# A minibinder at the surface of ribonuclease VapC

The target was VapC, a bacterial ribonuclease from a family of toxins found in toxin-antitoxin systems. Its binding site was largely helical, with nonpolar side chains bordered by charged ones.

Target sequence: MNVVDSSGWIEFFRAGPNGPIFKAVIDDRHRLLVPTLSLFEVCRVLSRKVPDAVVARCLDVMRLGRVVDLTDARAVAAAHVAREHNLAMADAVMLSIAREFNATLWTQDADYAGLAGVRYFPKPSPG

Starting binder, 65 residues: NSENLTKKTYDYFDESSGKSYKITIIYDENGRVVEVFVEKEDGDVFELPLDIADSAVEAVREANQ

This is the structural model for those sequences.
Amino acid sequence: MNVVDSSGWIEFFRAGPNGPIFKAVIDDRHRLLVPTLSLFEVCRVLSRKVPDAVVARCLDVMRLGRVVDLTDARAVAAAHVAREHNLAMADAVMLSIAREFNATLWTQDADYAGLAGVRYFPKPSPG
Amino acid sequence: NSENLTKKTYDYFDESSGKSYKITIIYDENGRVVEVFVEKEDGDVFELPLDIADSAVEAVREANQ
Repeated sequence: MNVVDSSGWIEFFRAGPNGPIFKAVIDDRHRLLVPTLSLFEVCRVLSRKVPDAVVARCLDVMRLGRVVDLTDARAVAAAHVAREHNLAMADAVMLSIAREFNATLWTQDADYAGLAGVRYFPKPSPG
Repeated sequence: NSENLTKKTYDYFDESSGKSYKITIIYDENGRVVEVFVEKEDGDVFELPLDIADSAVEAVREANQ
């Protein structure tokens, strides 16, 4: 099972240098978990950059995975993860859901670097 | 890097957001879409992967009807 955080989704949707790495995970749809908070974050970021028709298509691609709701139990579990690792709310929600499903979290966000169950891919330096 | 490629740029107004964009579509010599770029008025350019690029191409086609 895999979770891609919003940084990985944005890298894919912007055709960024690490896009092919995240595309490989995203294309494996039956192993893909999509937290509802990722839908919110991707929608918010892309709405500032591209037309709404493009945003809608991006969200439809995300929904090809298994959408995972932020339930009351998951919200509390994420709060414990946030305290444990000193993570911002969104980061803690992603990691907590990945842990619940024994999933790998795929990210470009350095806040996760070195954490168990995380695959961290830093953005390439300008050449 | 544009050898044997056709580049077309369109002004696109997104009625739902009230924002304007320039959408650039690059075609190969067989007329297939190979790159799509979306640019806001402020100069930010966003390349779309082909997996979703058809949404921008369709938006331009509908606006030009």

All structures and binding changes described here were predicted by a computational model, and none was observed in an experiment.

In the starting complex, the binder's strands lay against target V50 and P51. A binder loop crossed target F12 and F13 and led into a helix beside target V54 and R57. Each mutant was made from the running best and compared with it.

## The loop and the hydrophobic patch

With E47->N, predicted affinity diminished versus the starting design. In the binder's loop, E47 had rested against target A15, whereas the shorter asparagine only grazed target F13, R14 and A15. Binder K40 also lost its packing with target K49, and binder I52 with target C58. A longer side chain may have helped seat the loop, and E47 was kept.

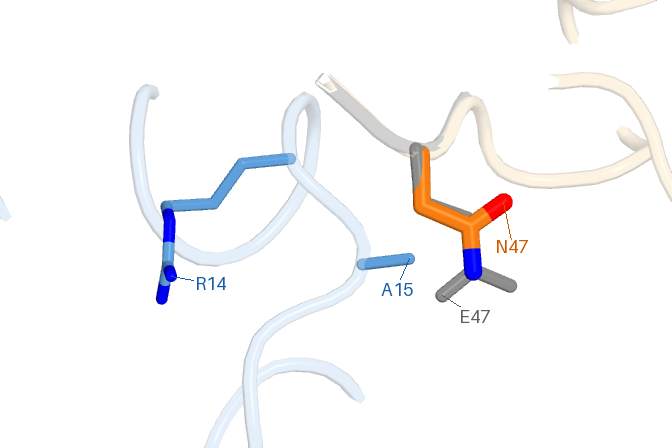
E47->N beside target R14 and A15, with the old side chain in gray, the new one in orange and target residues in blue. Throughout, dashed lines are the polar contacts of just the one model drawn; the text follows the consensus of the predictions, so the two can differ.

For the I52->V mutant, binding to the target probably improved. Valine, one carbon smaller, met the same target residues from this loop position as isoleucine had: F13, R57 and C58. The contacts therefore did not explain the gain, although the smaller branched side chain may have fitted more comfortably. This mutant became the running best.

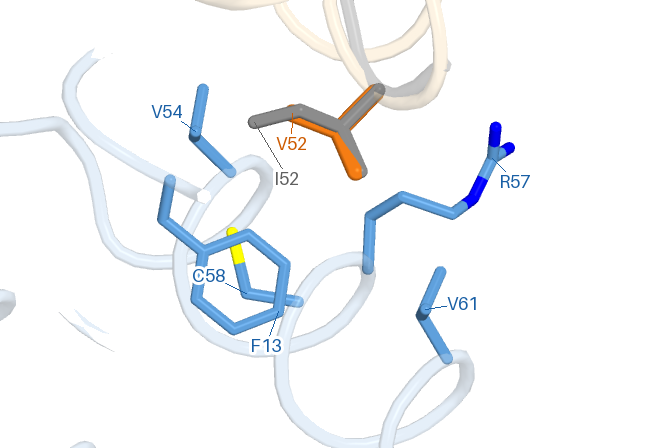
I52->V among target F13, V54, R57, C58 and V61.

The double mutation V38->I/L48->W was predicted to be strongly destabilizing for binding. Binder V38, on the third strand, had packed against target V50, and loop residue L48 against target V54. The mutant could not be placed reliably on the target. Both mutations added bulk, so crowding was a plausible cause, but neither could be blamed individually and neither was kept.

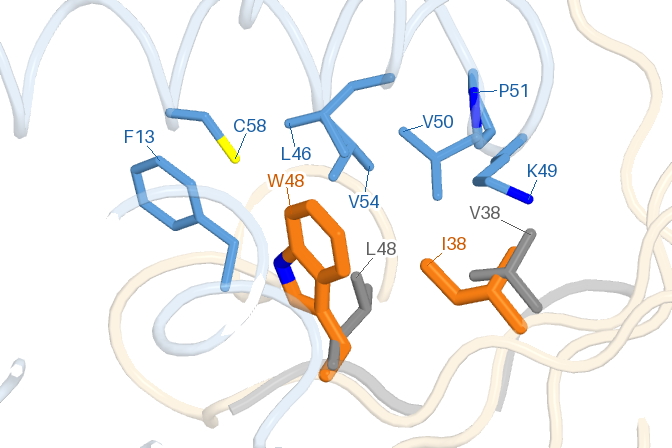
V38->I/L48->W with target F13, L46, V50, P51, V54 and nearby residues.

## The strands and the polar rim

Adding D14->Y/I23->F to the binder was expected to make binding much weaker. On the first strand, D14 had lain against target P51 and hydrogen-bonded to the backbone of target D52, while I23 on the second strand only brushed that proline. No dependable bound structure emerged. The loss of the aspartate's hydrogen bond or the bulk of the new rings could have been responsible, and the pair was dropped.

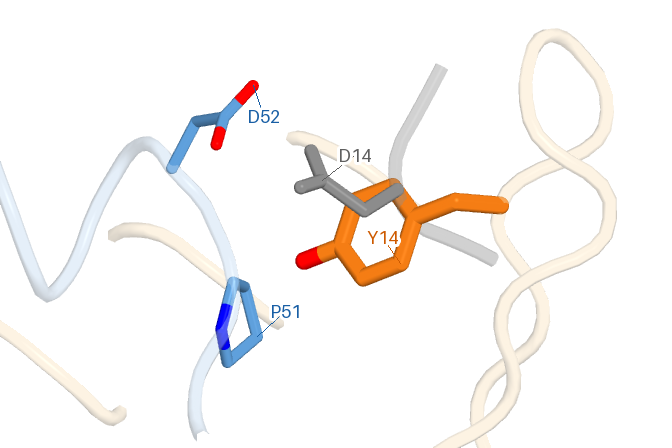
D14->Y beside target P51 and D52.

With K19->D/D51->Q in place, the binder was predicted to hold the target about as before. Binder K19, on the second strand, had hydrogen-bonded to the backbone of target S47, and aspartate made no lasting contact there. In the loop, glutamine preserved D51's packing against target F12 but gave up both a salt bridge to target K23 and a like-charge approach to target D27. The lost attraction and the relieved repulsion may have offset each other. The running best stayed unchanged.

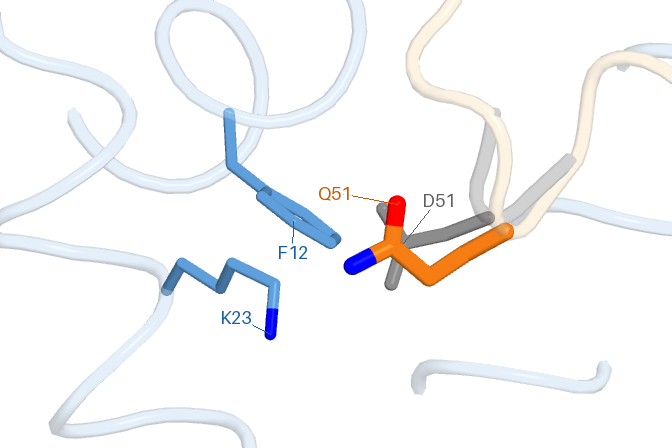
D51->Q beside target F12 and K23.

## The loop and the neighboring strand

Under D51->S/V52->T, computed affinity fell far below that of the running best. Binder D51 had engaged target F12 and K23, and V52 had sat against target F13, R57 and C58. The mutant's placement was too uncertain to assign new contacts. Serine removed a charge, while threonine put a hydroxyl where valine had a methyl group. Burying that hydroxyl may have been costly, but its effect was not isolated, and both mutations were set aside.

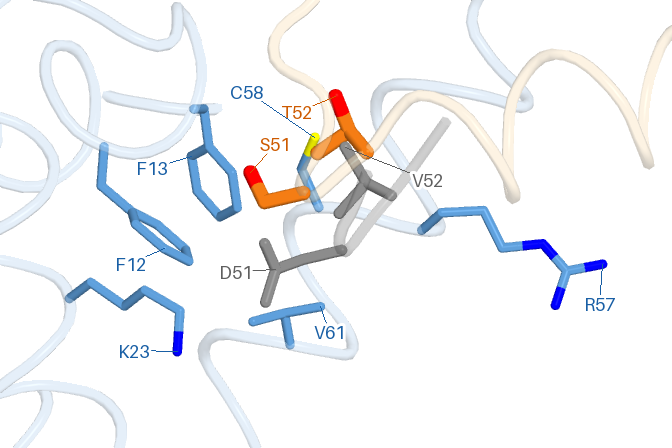
D51->S/V52->T with target F12, F13, K23, R57, C58 and V61.

For K40->H/L48->R, modelled binding deteriorated sharply. Binder K40 had reached from the third strand to hydrogen-bond with the backbone of target R48, and binder L48 had covered target V54. The model found no convincing way to dock this mutant. Histidine has less reach than lysine, and arginine would have brought a charge onto nonpolar surface, so either could have hurt. Neither was carried forward.

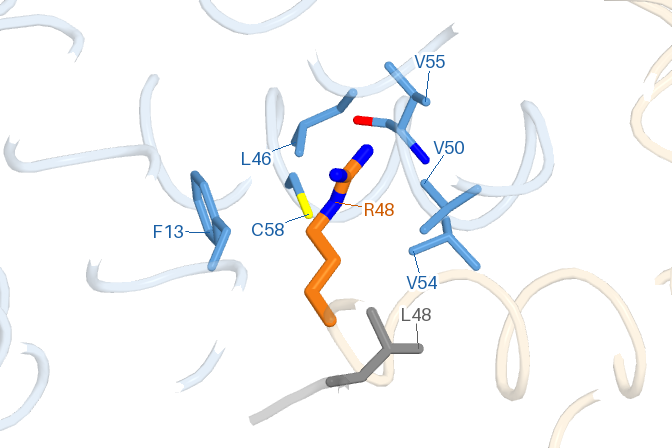
L48->R, with the mutant laid onto the earlier design's pose, near target F13, L46, V50, V54, V55 and C58.

## The edge and center of the site

The verdict on K19->G was a predicted stabilization of binding. The lysine's hydrogen bond to the backbone of target S47 disappeared, and glycine formed no persistent contact in its place, so the contacts offered no explanation. Glycine can adopt backbone angles that other residues disfavor, which may have suited this position near the turn into the second strand. G19 joined V52 in the running best.

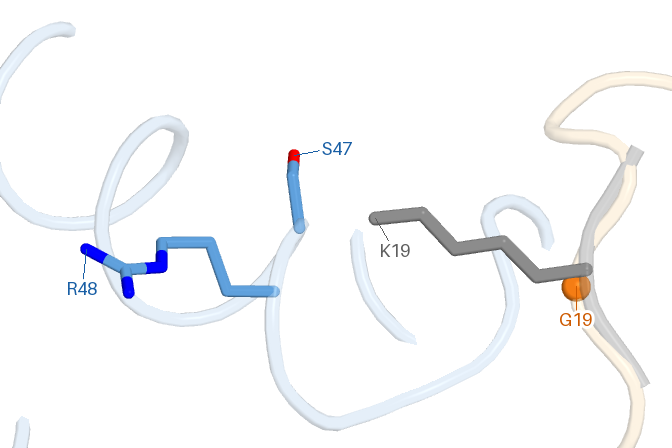
K19->G beside target S47 and R48.

Introducing F46->M/A56->L was expected to weaken binding greatly. The ring of binder F46, in the loop, had spanned target F13, R14, L46, K49 and V50, but methionine no longer reached target F13 or L46. In the helix, leucine packed against target V54, which A56 had scarcely touched. Elsewhere, binder S55 lost its contact with that valine, and binder D51 left target F12 and D27. Losing the broad aromatic contact was a likely cause, though a shift forced by the leucine could not be excluded. The pair was not kept.

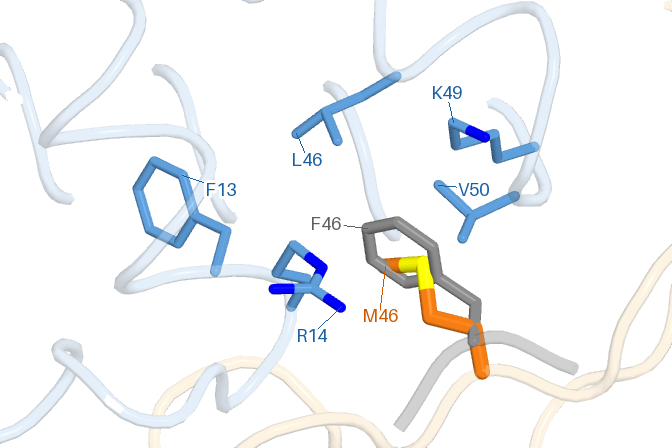
F46->M among target F13, R14, L46, K49 and V50.

## The surface around target P51

Once D14->G was introduced, the binder held the target far more loosely in the model. Without a side chain, this strand position lost its packing against target P51 and its hydrogen bond to the backbone of target D52. Binder S16 lost its own hydrogen bond to D52 as well. These interactions apparently outweighed any repulsion between the two aspartates, and glycine may also have loosened the strand. D14 stayed.

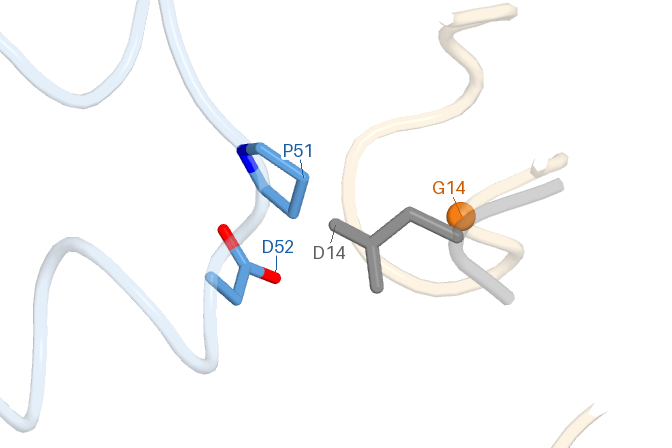
D14->G beside target P51 and D52.

With S55->W, predicted affinity dropped steeply versus the running best. The small serine in the binder's helix had fitted against target V54 and R57. Tryptophan kept V54 but lost R57, lying instead against target P51 and A53. The ring was probably too large for the space the serine had occupied, and touching new residues did not compensate. The mutation was discarded.

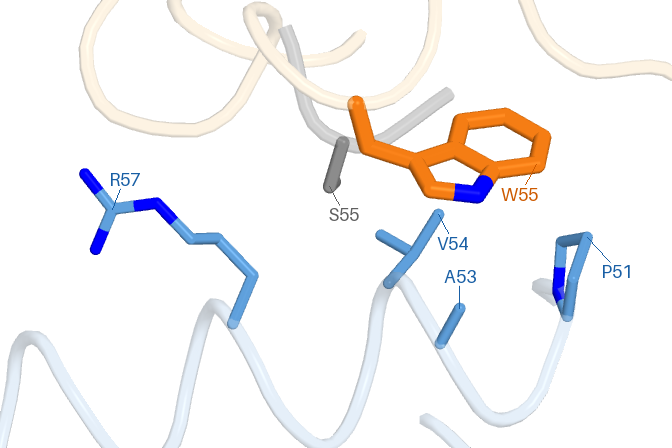
S55->W with target P51, A53, V54 and R57.

## Charges along the loop

For the E47->R mutant, predicted binding persisted essentially unchanged. Arginine packed against target A15 as glutamate had, and added a hydrogen bond to its backbone that brought no clear benefit. Taken with the asparagine mutant, this charge reversal suggested that length mattered more than charge at binder position 47. The running best retained glutamate.

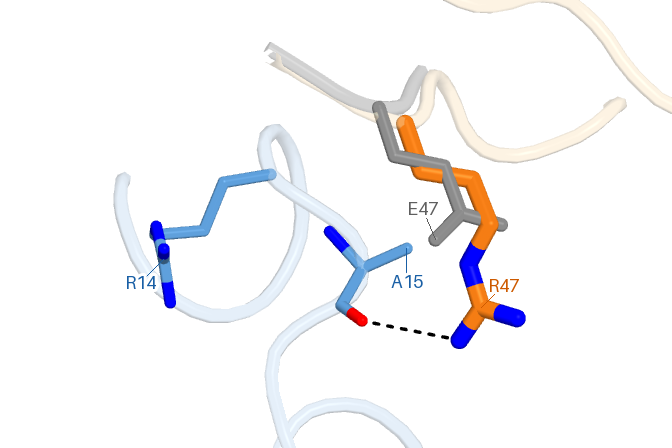
E47->R beside target R14 and A15.

The pair D51->E/V52->D was computed to be severely destabilizing for binding. Binder D51 had paired with target K23, packed against target F12 and made a backbone hydrogen bond to target R57, while V52 had nestled against target F13, R57 and C58. No trustworthy arrangement was obtained for the mutant. Glutamate preserved the charge at position 51, whereas aspartate brought a new charge to a largely nonpolar contact. The latter seemed the likelier problem, although it was not tested alone. Both were dropped.

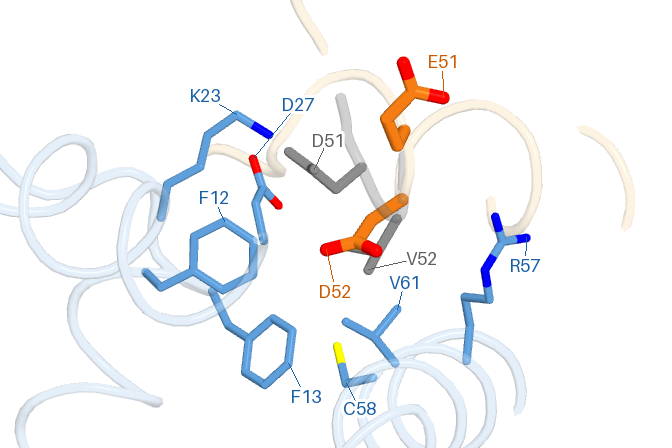
D51->E/V52->D, with the mutant laid onto the earlier design's pose, near target F12, F13, K23, D27, R57, C58 and V61.

## The first strand

Adding D14->L was expected to make binding weaker. Leucine still packed against target P51 and removed the like-charge pairing with target D52, but it could not hydrogen-bond to that residue's backbone. Other contacts shifted: binder S16 met target P51 and binder S17 bonded to target D52, while binder Y12, P49 and S55 lost their packing with target P51, F12 and V54, respectively. As with glycine, the result suggested that the aspartate's hydrogen bond helped position the binder, and D14 was retained.

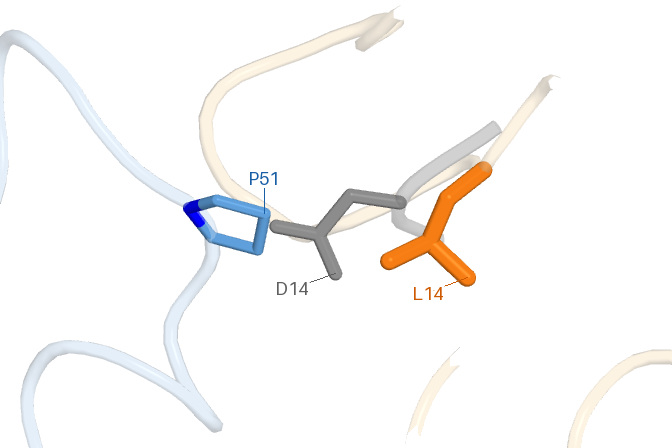
D14->L near target P51, with the old binder laid onto the new pose.

Once K7->R was made, the binder was predicted to bind much as before. Neither lysine nor arginine made sustained contact with the target from this part of the first strand. A neutral result was consistent with a conservative exchange away from the interface, and K7 remained.

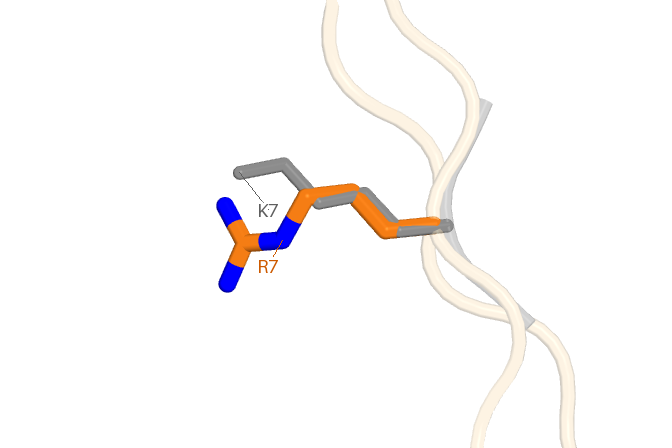
K7->R, with no target residue close enough to be drawn.

## The loop and the helix

With P49->A/S55->A, predicted affinity improved over the running best. In the loop, A49 kept the proline's packing against target F12 and F13 and added a backbone-to-backbone hydrogen bond with F13. Unlike proline, alanine has a backbone NH available to donate such a bond. In the helix, A55 lay against target V54 and R57 as serine had. Binder E58 gained a salt bridge with target R57, while binder D44 lost one with target K49. The new backbone bond and the less polar helix face may both have helped, but their contributions could not be separated. Both mutations were kept.

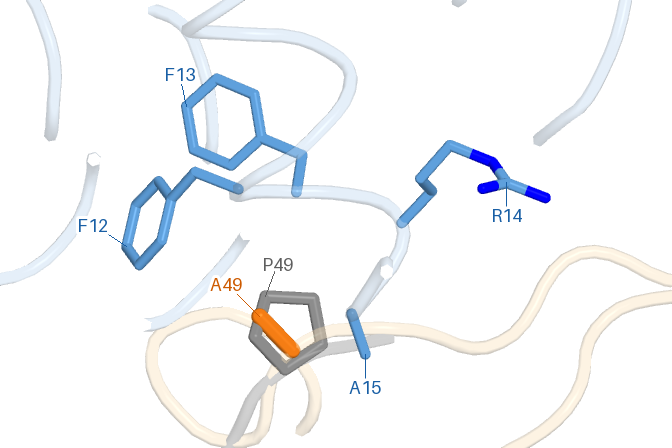
P49->A beside target F12, F13, R14 and A15.

## The whole interface

The best design overall carried K19->G/P49->A/I52->V/S55->A. It was predicted to bind far better than the starting design, and its interface was modelled with confidence.

Final binder: NSENLTKKTYDYFDESSGGSYKITIIYDENGRVVEVFVEKEDGDVFELALDVADAAVEAVREANQ

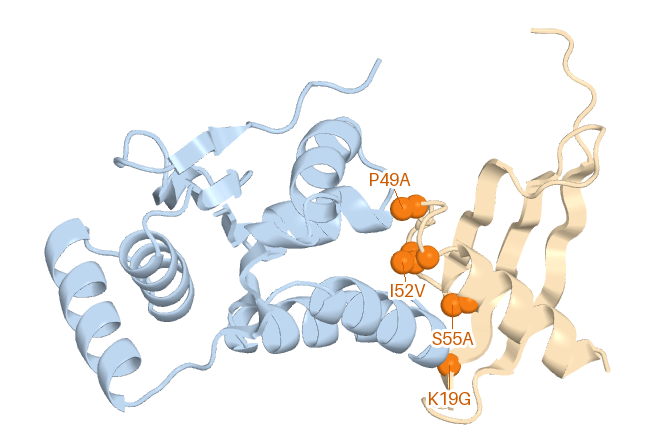
The whole final complex, with the target in pale blue, the binder in pale orange and the side chains that differ from the start as orange spheres.

The predictions favored a closely fitted nonpolar center. On the binder, this meant phenylalanine at position 46 against target F13, L46 and V50, valine at 38 against target V50, leucine at 48 against target V54, and valine at 52 against target F13 and C58. Alanines at 49 and 55 were favored together, the first bonding through its backbone to target F13 and the second fitting beside target V54 and R57. Support for positions 38, 46 and 48 came only from contacts and double mutants.

At the edges, the predictions favored aspartate at binder position 14 for the backbone of target D52, glycine at 19, and a long side chain of either charge at 47. Binder Y12 and Y21 covered target P51, and binder D54 and E58 paired with target R57, although none of these was varied. The changes to avoid, by these predictions, were a bulky ring at 55, loss of the hydrogen bond at 14 and, less certainly, polar residues at 52, larger or charged residues at 48, and removal of the ring at 46.